# Mutating a nanobody against a DUF424 domain-containing protein

The target was a DUF424 domain-containing protein from Halobacteria.

Target sequence: MTDDEGTDAPADAKLLLTERETEEGLLVSVCDADVLGETFEDGELSLSVTEEFYGGDSASTEAVAASLARCDTANLVGEMAVEIAIDEGFVDEANVLDIDGTRHAQLLWM

Starting nanobody, numbered sequentially rather than by an antibody scheme: QVQLQESGGGLVQAGGSLRLSCAASGSVFILDSMGWYRQAPGKQREFVAISYLDLTRIAGSVKGRFTISRDNAKNTVYLQMNSLEPEDTAVYYCNVSRGSRSYWGQGTQVTVSA

Computed backbone of the complex, before any changes:
Amino acid sequence: MTDDEGTDAPADAKLLLTERETEEGLLVSVCDADVLGETFEDGELSLSVTEEFYGGDSASTEAVAASLARCDTANLVGEMAVEIAIDEGFVDEANVLDIDGTRHAQLLWM
Amino acid sequence: QVQLQESGGGLVQAGGSLRLSCAASGSVFILDSMGWYRQAPGKQREFVAISYLDLTRIAGSVKGRFTISRDNAKNTVYLQMNSLEPEDTAVYYCNVSRGSRSYWGQGTQVTVSA
């Protein structure tokens, strides 16, 4: 038997975190791992959870909260991602968009 | 300053397709919205489609026929127009905006013949 069995990815990764430096500051994108690659639609509006924006690294709840606390703007998709922002007080639940069976929130520090 | 260059317009028969491109130069940020408007002769300019981060919006009159996409690495927004109809004949304008700042291209003519 050769050594062709490698180490598996973390078994419990549930959140994906992307940080992107922009000319307007730090943009943070967070999604539940199970919505990556999905598109959600309501009328004229479409939300796309693309790997370009959301295909970051697995992250703990604590890492996500830390990134959100220091970002200039953020986009969040999914029940767990949005719940973190609500629990930390970064997003008012009244401003959360329910779209096509998922939740979306945006955070702009102004 | 932002400069916009539209391309891809032209004459096409009804039922045909065109793909418009708008390349932006200058200080275009990922947080800017990029989109398309159109203006037929004698009419007011009307909204067609807009892309902002993970969200897009497409005017109901063209939903299902037109698709907007954006390549942030190239600062370029596209409008794929399928199933074109004569009433789609217009000058199509590219727009880049953030808050009160707004930039427009010179427009590209799309003409759909019966």
């Amino acid at each position: 038997m050769t050594d062709d069995e490698g180490t598996d990815a973390p078994a419990d990764a549930k959140l994906l975190l992307t940080e992107r430096e922009t000319e307007e500051g730090l943009l943070v994108s967070v999604c539940d791992a199970d919505v990556l690659g999905e598109t959600f639609e309501d009328g004229e509006l479409s939300l796309s959870v693309t790997e370009e924006f959301y295909g970051g690294d697995s992250a703990s709840t604590e890492a996500v909260a830390a990134s959100l606390a220091r970002c200039d703007t953020a986009n969040l998709v999914g029940e767990m991602a949005v719940e973190i922002a609500i629990d930390e007080g970064f997003v008012d639940e009244a401003n959360v968009l329910d779209i096509d069976g998922t939740r979306h929130a945006q955070l702009l520090w102004m | 300053q932002v400069q916009l260059q539209e391309s891809g317009g032209g004459l096409v028969q009804a039922g045909g397709s065109l793909r418009l491109s708008c390349a932006a130069s200058g200080s275009v940020f990922i947080l800017d919205s990029m989109g398309w408007y159109r203006q037929a002769p004698g009419k007011q300019r009307e909204f067609v489609a807009i892309s902002y981060l993970d969200l897009t919006r497409i005017a109901g009159s063209v939903k299902g026929r037109f698709t907007i996409s954006r390549d942030n690495a190239k600062n370029t927004v596209y409008l794929q127009m399928n199933s074109l109809e004569p009433e789609d004949t217009a000058v199509y304008y590219c727009n880049v905006s953030r808050g009160s700042r707004s930039y427009w291209g010179q427009g590209t003519q799309v003409t759909v013949s019966a």

All structures and binding effects described here were computed, not measured.

1. The binder was changed by F29L/R57G/R98K, and predicted binding was severely impaired. In the starting design, its Phe29 lay against target Glu23 and Glu24, while its Arg57 and Arg98 formed salt bridges with target Glu44 and Glu24, respectively. The variant could not be placed reliably on the target. Losing the charge pair at Glu44 may have contributed, but the mutations were not separated. The starting sequence remained the working design.

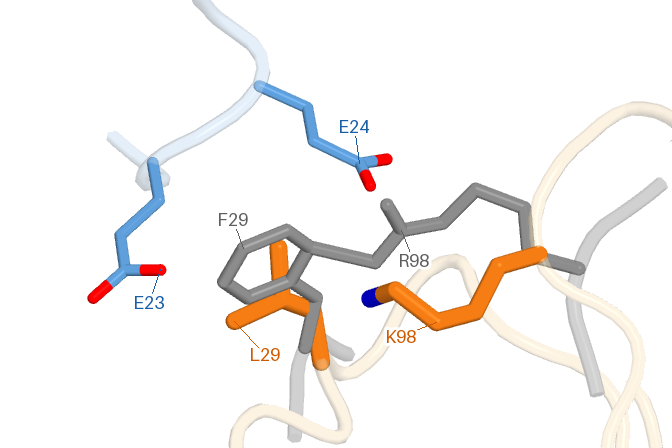
F29L and R98K beside target Glu23 and Glu24, with old side chains gray, new ones orange and target residues blue. Here and below, any dashes link polar atoms that lie close in one sampled model; the text goes by what most predictions agree on, which may be fewer bonds.

2. For L31N/G99R, the prediction was improved binding relative to the working design. In CDR1, Leu31 had packed against target Glu24 and Thr73, which the polar Asn31 only grazed. In CDR3, Arg99 made a salt bridge to target Glu24, where glycine had offered no lasting contact. Extra positive charge plausibly suited this acidic loop, although either mutation could have supplied the gain. Both were carried forward.

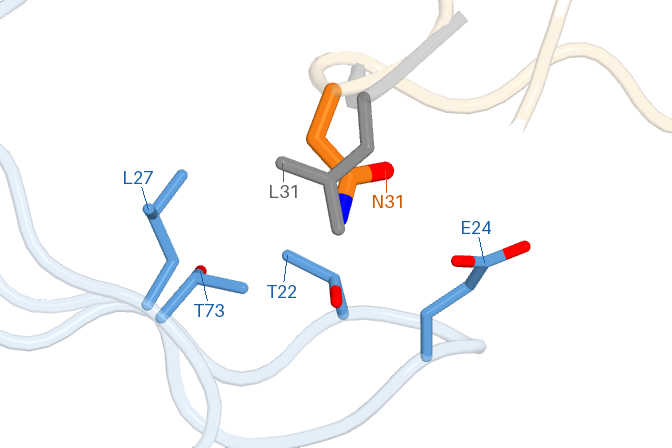
L31N with target Thr22, Glu24, Leu27 and Thr73.

3. With I30L, the binder was predicted to hold the target about as tightly as before. Binder Ile30 had rested against target Arg20 and Thr22, whereas leucine only brushed these, Leu27 and Phe53. The exact fit of this side chain apparently mattered little, and the working design kept isoleucine.

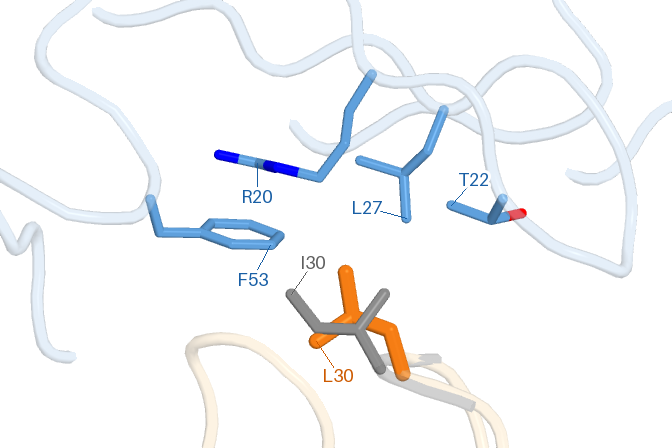
I30L with target Arg20, Thr22, Leu27 and Phe53.

4. With L55F, the modelled complex seemed more loosely bound. Leu55 in CDR2 sat against a largely hydrophobic target patch of Leu45, Leu47 and His104. Phenylalanine kept those partners and also reached target Leu97, so the contacts alone did not explain the loss. A rigid ring may have fitted less comfortably than an aliphatic chain. The mutation was dropped.

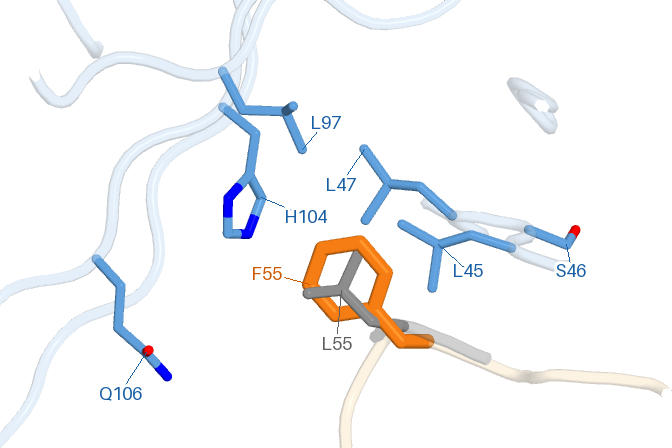
L55F with target Leu45, Leu47, Leu97 and His104.

5. L53P/L55M/R101K improved predicted affinity for the target. In CDR2, Pro53 packed against target Phe53 as leucine had, while the flexible Met55 kept target Leu47 and His104 and exchanged Leu45 for Leu97. Position 101 in CDR3 made no persistent contact with either side chain. Elsewhere, binder Asn31 gained hydrogen bonds to target Thr73 and Asn75, and binder Arg57 settled against target Leu45. This suggested a small reseating of the interface, which could not be assigned to any one mutation. All three entered the working design.

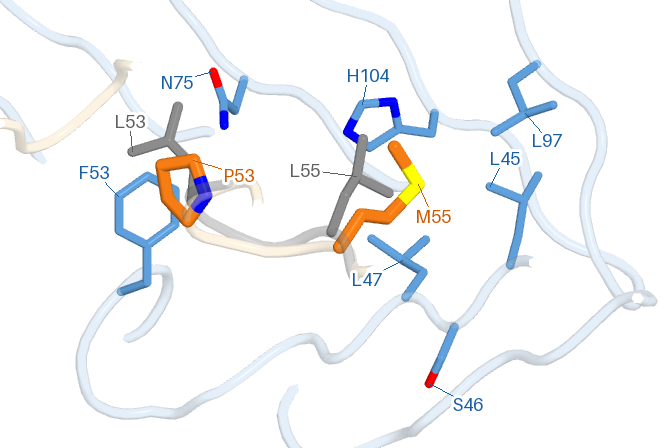
L53P and L55M with target Leu45, Leu47, Phe53, Leu97 and His104.

6. The next change was D54N, and a large loss of predicted binding followed. Asp54 in CDR2 had nestled against target Leu47, Phe53 and Tyr54, hydrogen bonding to Tyr54 and His104 and pairing its backbone with that of target Ser48. The variant had no dependable binding pose. Asparagine is nearly the same size but replaces a carboxylate oxygen with a hydrogen-bond donor, so the site probably needed the charge and acceptor pattern of aspartate. Asp54 stayed.

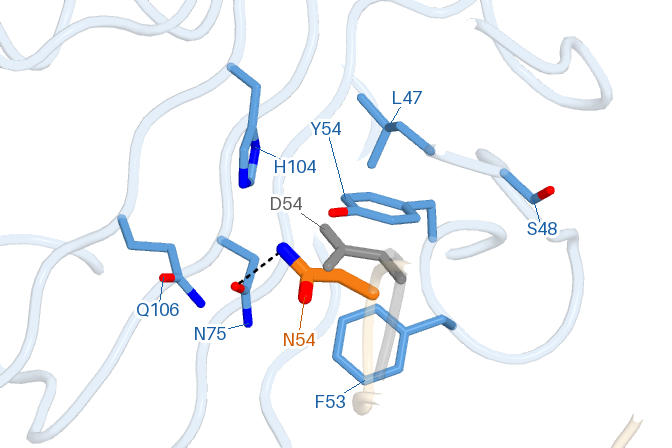
D54N with target Leu47, Ser48, Phe53, Tyr54 and His104.

7. For R99L, computed binding was essentially unchanged. By this step, binder Arg99 was hydrogen bonding to the backbone of target Glu24 rather than forming a salt bridge. Leucine gave that up for a glancing contact with target Leu108. The arginine therefore seemed dispensable in this background, though it remained in the working design.

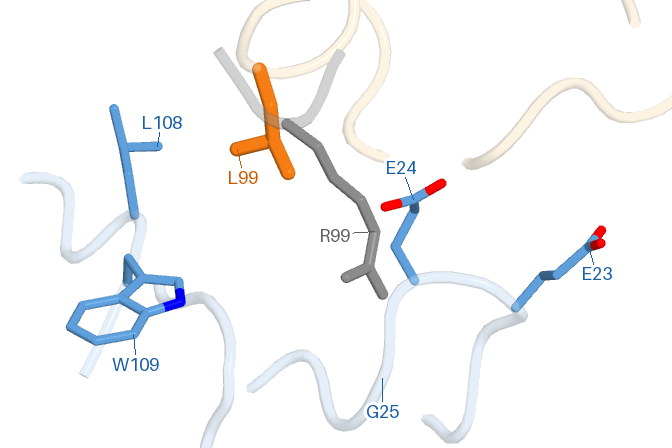
R99L with target Glu23, Glu24 and Leu108.

8. With D54R, the binder was predicted to bind far less tightly. No convincing pose emerged to compare with the aspartate's hydrogen bonds to target Tyr54 and His104. Arginine reversed the charge and added considerable length, both presumably awkward in a site that accommodated a short carboxylate. It was not kept.

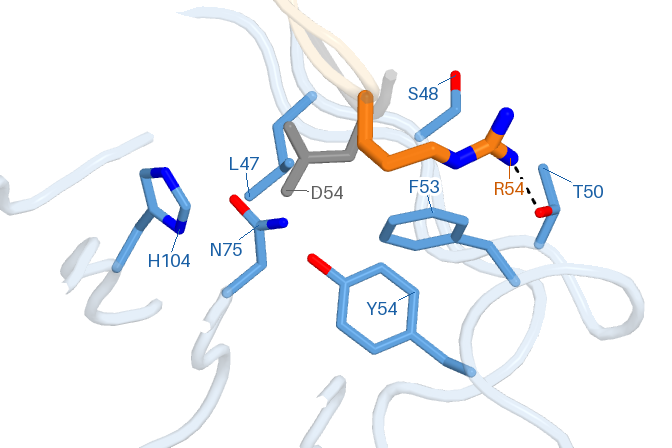
D54R with target Leu47, Phe53, Tyr54, Asn75 and His104.

9. With N31E/R57G, the computed complex seemed much more loosely bound. Binder Asn31 had packed against target Leu27 and Thr73 and hydrogen bonded to Thr73 and Asn75. Binder Arg57 had lain along target Glu44 and Leu45, pairing its charge with the glutamate. The variant's position was uncertain, but adding an acid and removing a base could both have been costly against so acidic a target. Neither mutation was retained.

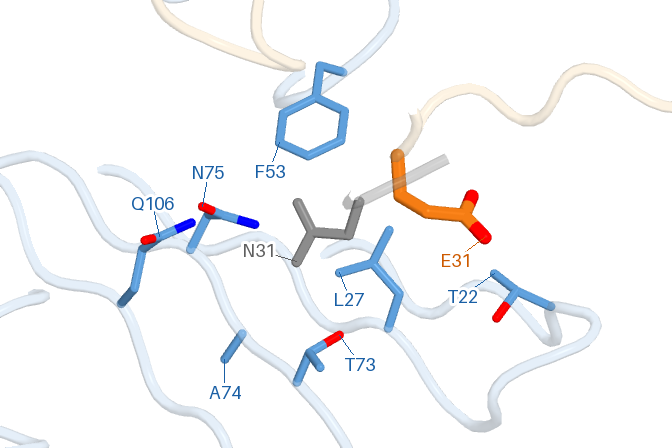
N31E with target Leu27, Thr73, Asn75 and Gln106.

10. The binder received D54T/T56G/I58E, and predicted binding fell sharply. In the working design, binder Asp54, Thr56 and Ile58 paired backbone to backbone with target Ser48, Ser46 and Glu44, like an added strand. The variant found no credible pose and was discarded. Beyond the loss of the aspartate, glycine may have loosened this segment, and the new glutamate may have been repelled by target Glu44.

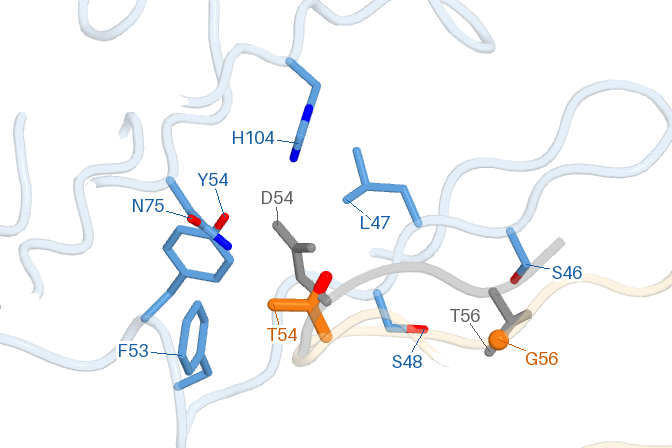
D54T and T56G, laid onto the earlier design's pose, with target Ser46, Ser48, Tyr54 and His104.

11. For D54N/R57H/R98H, the prediction was greatly weakened binding. Along with the Asp54 carboxylate, the binder lost the arginines that bridged to target Glu44 and Glu24, and histidine, shorter and mostly neutral, would be a poor substitute. No reliable complex was obtained. Since D54N alone had been similarly damaging, this step said little about the arginines. The working design stood.

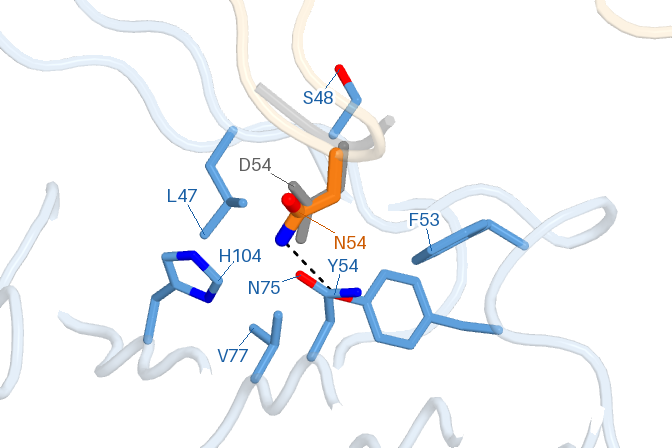
D54N with target Leu47, Phe53, Tyr54, Asn75 and His104.

12. With D54V/R57Y/S100G, the binder was expected to hold the target much less tightly. Valine could not reproduce the side-chain hydrogen bonds of binder Asp54, nor tyrosine the salt bridge to target Glu44, while Ser100 in CDR3 had no regular contact to lose. The pose was unresolved, leaving the CDR2 mutations as the likelier causes. None was carried forward.

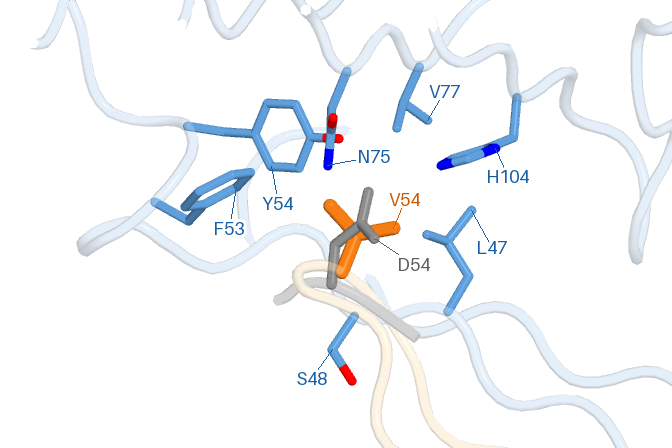
D54V, laid onto the earlier design's pose, with target Leu47, Phe53, Tyr54 and His104.

13. With S27E/A59D/R98L, the modelled complex seemed about as tightly bound as before. Binder Ser27 had hydrogen bonded to target Glu23 and Glu24, and its replacement put a negative charge near Glu24. Binder Asp59 did likewise near target Glu44, which alanine had only skimmed, and Leu98 abandoned the salt bridge to target Glu24. These unfavorable-looking contacts did not account for the neutral result, though solvent may have screened the charges around these loops. The mutations were not adopted.

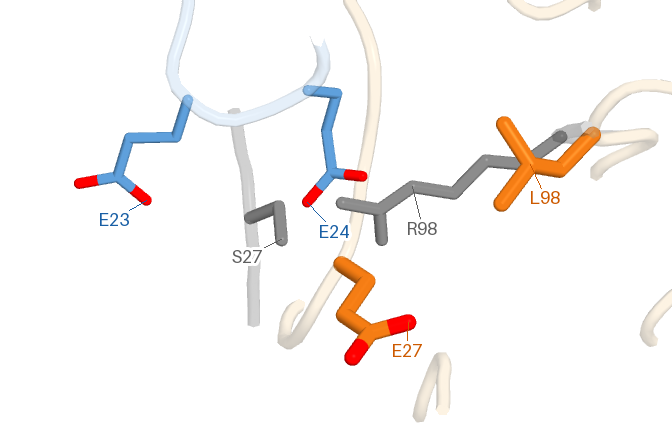
S27E and R98L with target Glu23 and Glu24.

14. P53T weakened predicted affinity. Threonine still packed against target Phe53, but binder Met55 lost its contact with target Leu97. Proline restricts the backbone, so it may have helped by holding CDR2 in a shape that presented the methionine well. It stayed in the working design.

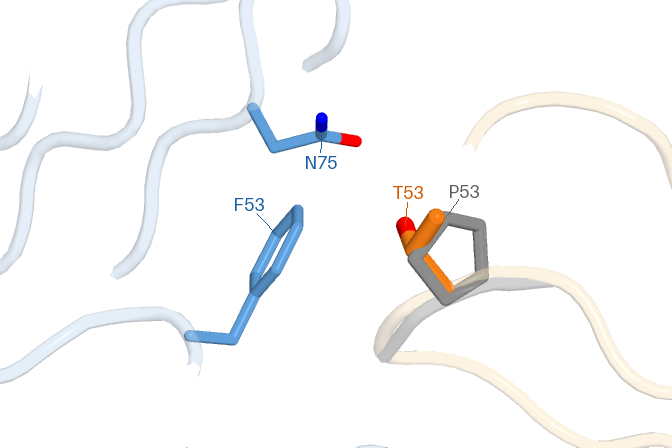
P53T with target Phe53 and Asn75.

15. The binder was altered by D32N/D54Y, and computed binding suffered heavily. Asp32 in CDR1 had made no sustained contact, whereas tyrosine put a bulky neutral ring where binder Asp54 had bonded to target Tyr54 and His104. The variant lacked a trustworthy pose, but the earlier single mutations pointed to position 54 as the probable cause. Both mutations were set aside.

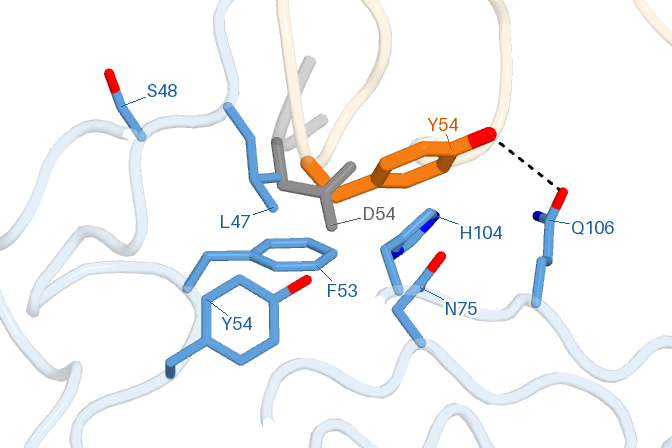
D54Y with target Leu47, Phe53, Tyr54, His104 and Gln106.

16. For N31T, predicted binding was roughly level with the working design. Threonine lost the hydrogen bonds to target Thr73 and Asn75 and only lightly met target Glu24 and Leu27. Meanwhile, binder Lys63 gained packing against target Gly43, and binder Asn72 a hydrogen bond to target Glu52. These may have compensated, or the lost bonds may have been worth little. Asn31 was retained.

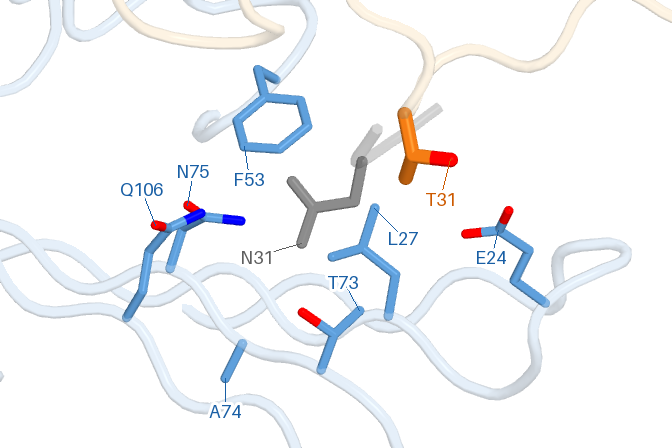
N31T with target Glu24, Leu27, Thr73 and Asn75.

17. With Y52W, the binder was predicted to bind more tightly. Tyr52 in CDR2 had no stable contact, and tryptophan only just reached target Gln106. However, nearby binder Asp54 gained a hydrogen bond to target Asn75. The benefit may thus have been indirect, with the larger ring adjusting how the loop presented the aspartate. Trp52 joined the working design.

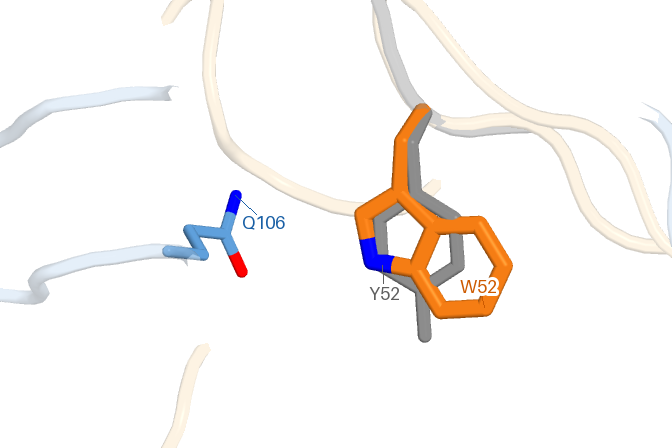
Y52W with target Gln106.

18. With F29V/D54I/I58T, the modelled complex seemed far more loosely bound. Binder Ile54 kept the packing against target Leu47, Phe53 and Tyr54 and the backbone bond to Ser48, but lost the hydrogen bonds to Tyr54, Asn75 and His104. Binder Thr58 preserved the backbone pairing with target Glu44, Val29 scarcely reached target Glu24, and binder Asn31 lost its bonds to target Thr73 and Gln106. New packing by binder Ile30 and Met55, and a salt bridge from binder Lys63 to target Glu41, did not make up the difference. Although the mutations came together, the result fitted the idea that packing could not replace the aspartate's polar bonds. The variant was dropped.

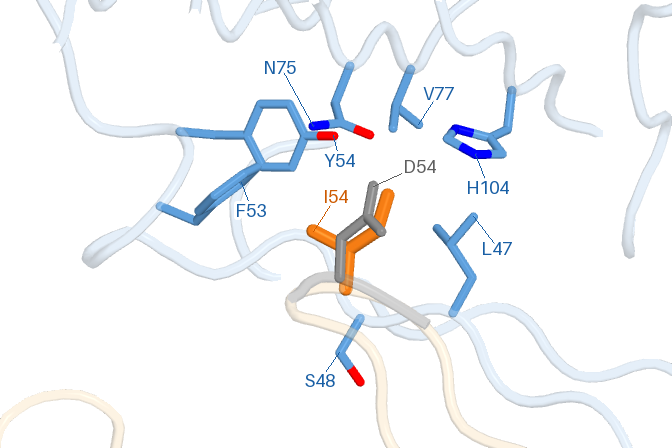
D54I with target Leu47, Ser48, Phe53, Tyr54, Asn75 and His104.

The best design overall came from step 17. It carried L31N/Y52W/L53P/L55M/G99R/R101K and was predicted to bind far better than the starting nanobody, with a confidently modelled interface.

Final sequence: QVQLQESGGGLVQAGGSLRLSCAASGSVFINDSMGWYRQAPGKQREFVAISWPDMTRIAGSVKGRFTISRDNAKNTVYLQMNSLEPEDTAVYYCNVSRRSKSYWGQGTQVTVSA

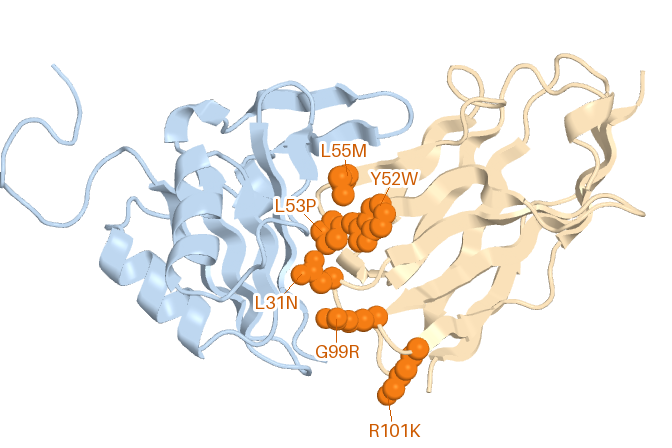
The whole final complex, with the target pale blue, the binder pale orange and side chains that differ from the start as orange spheres.

Against this target, the predictions favored an interface built on CDR2, with the backbone of binder residues 54, 56 and 58 paired along target Ser48, Ser46 and Glu44. The clearest preference was for binder Asp54, hydrogen bonded to target Tyr54, Asn75 and His104. Around it, they favored tryptophan at binder position 52, proline at 53 against target Phe53, and a flexible hydrophobic chain such as methionine at 55 against target Leu47 and Leu97. Binder Arg57, paired with target Glu44, looked worth keeping, though it was never mutated alone.

CDR1 supported this core, with Phe29 against target Glu24, Ile30 against target Leu27, and Asn31 bonded to target Thr73, Asn75 and Gln106. Leucine at binder position 30 and threonine at 31 were tolerated, and either CDR3 arginine at 98 or 99 appeared replaceable. The predictions argued most strongly against replacing Asp54, even with asparagine. They also disfavored phenylalanine at 55, threonine at 53, and an acid at 31 combined with the loss of Arg57.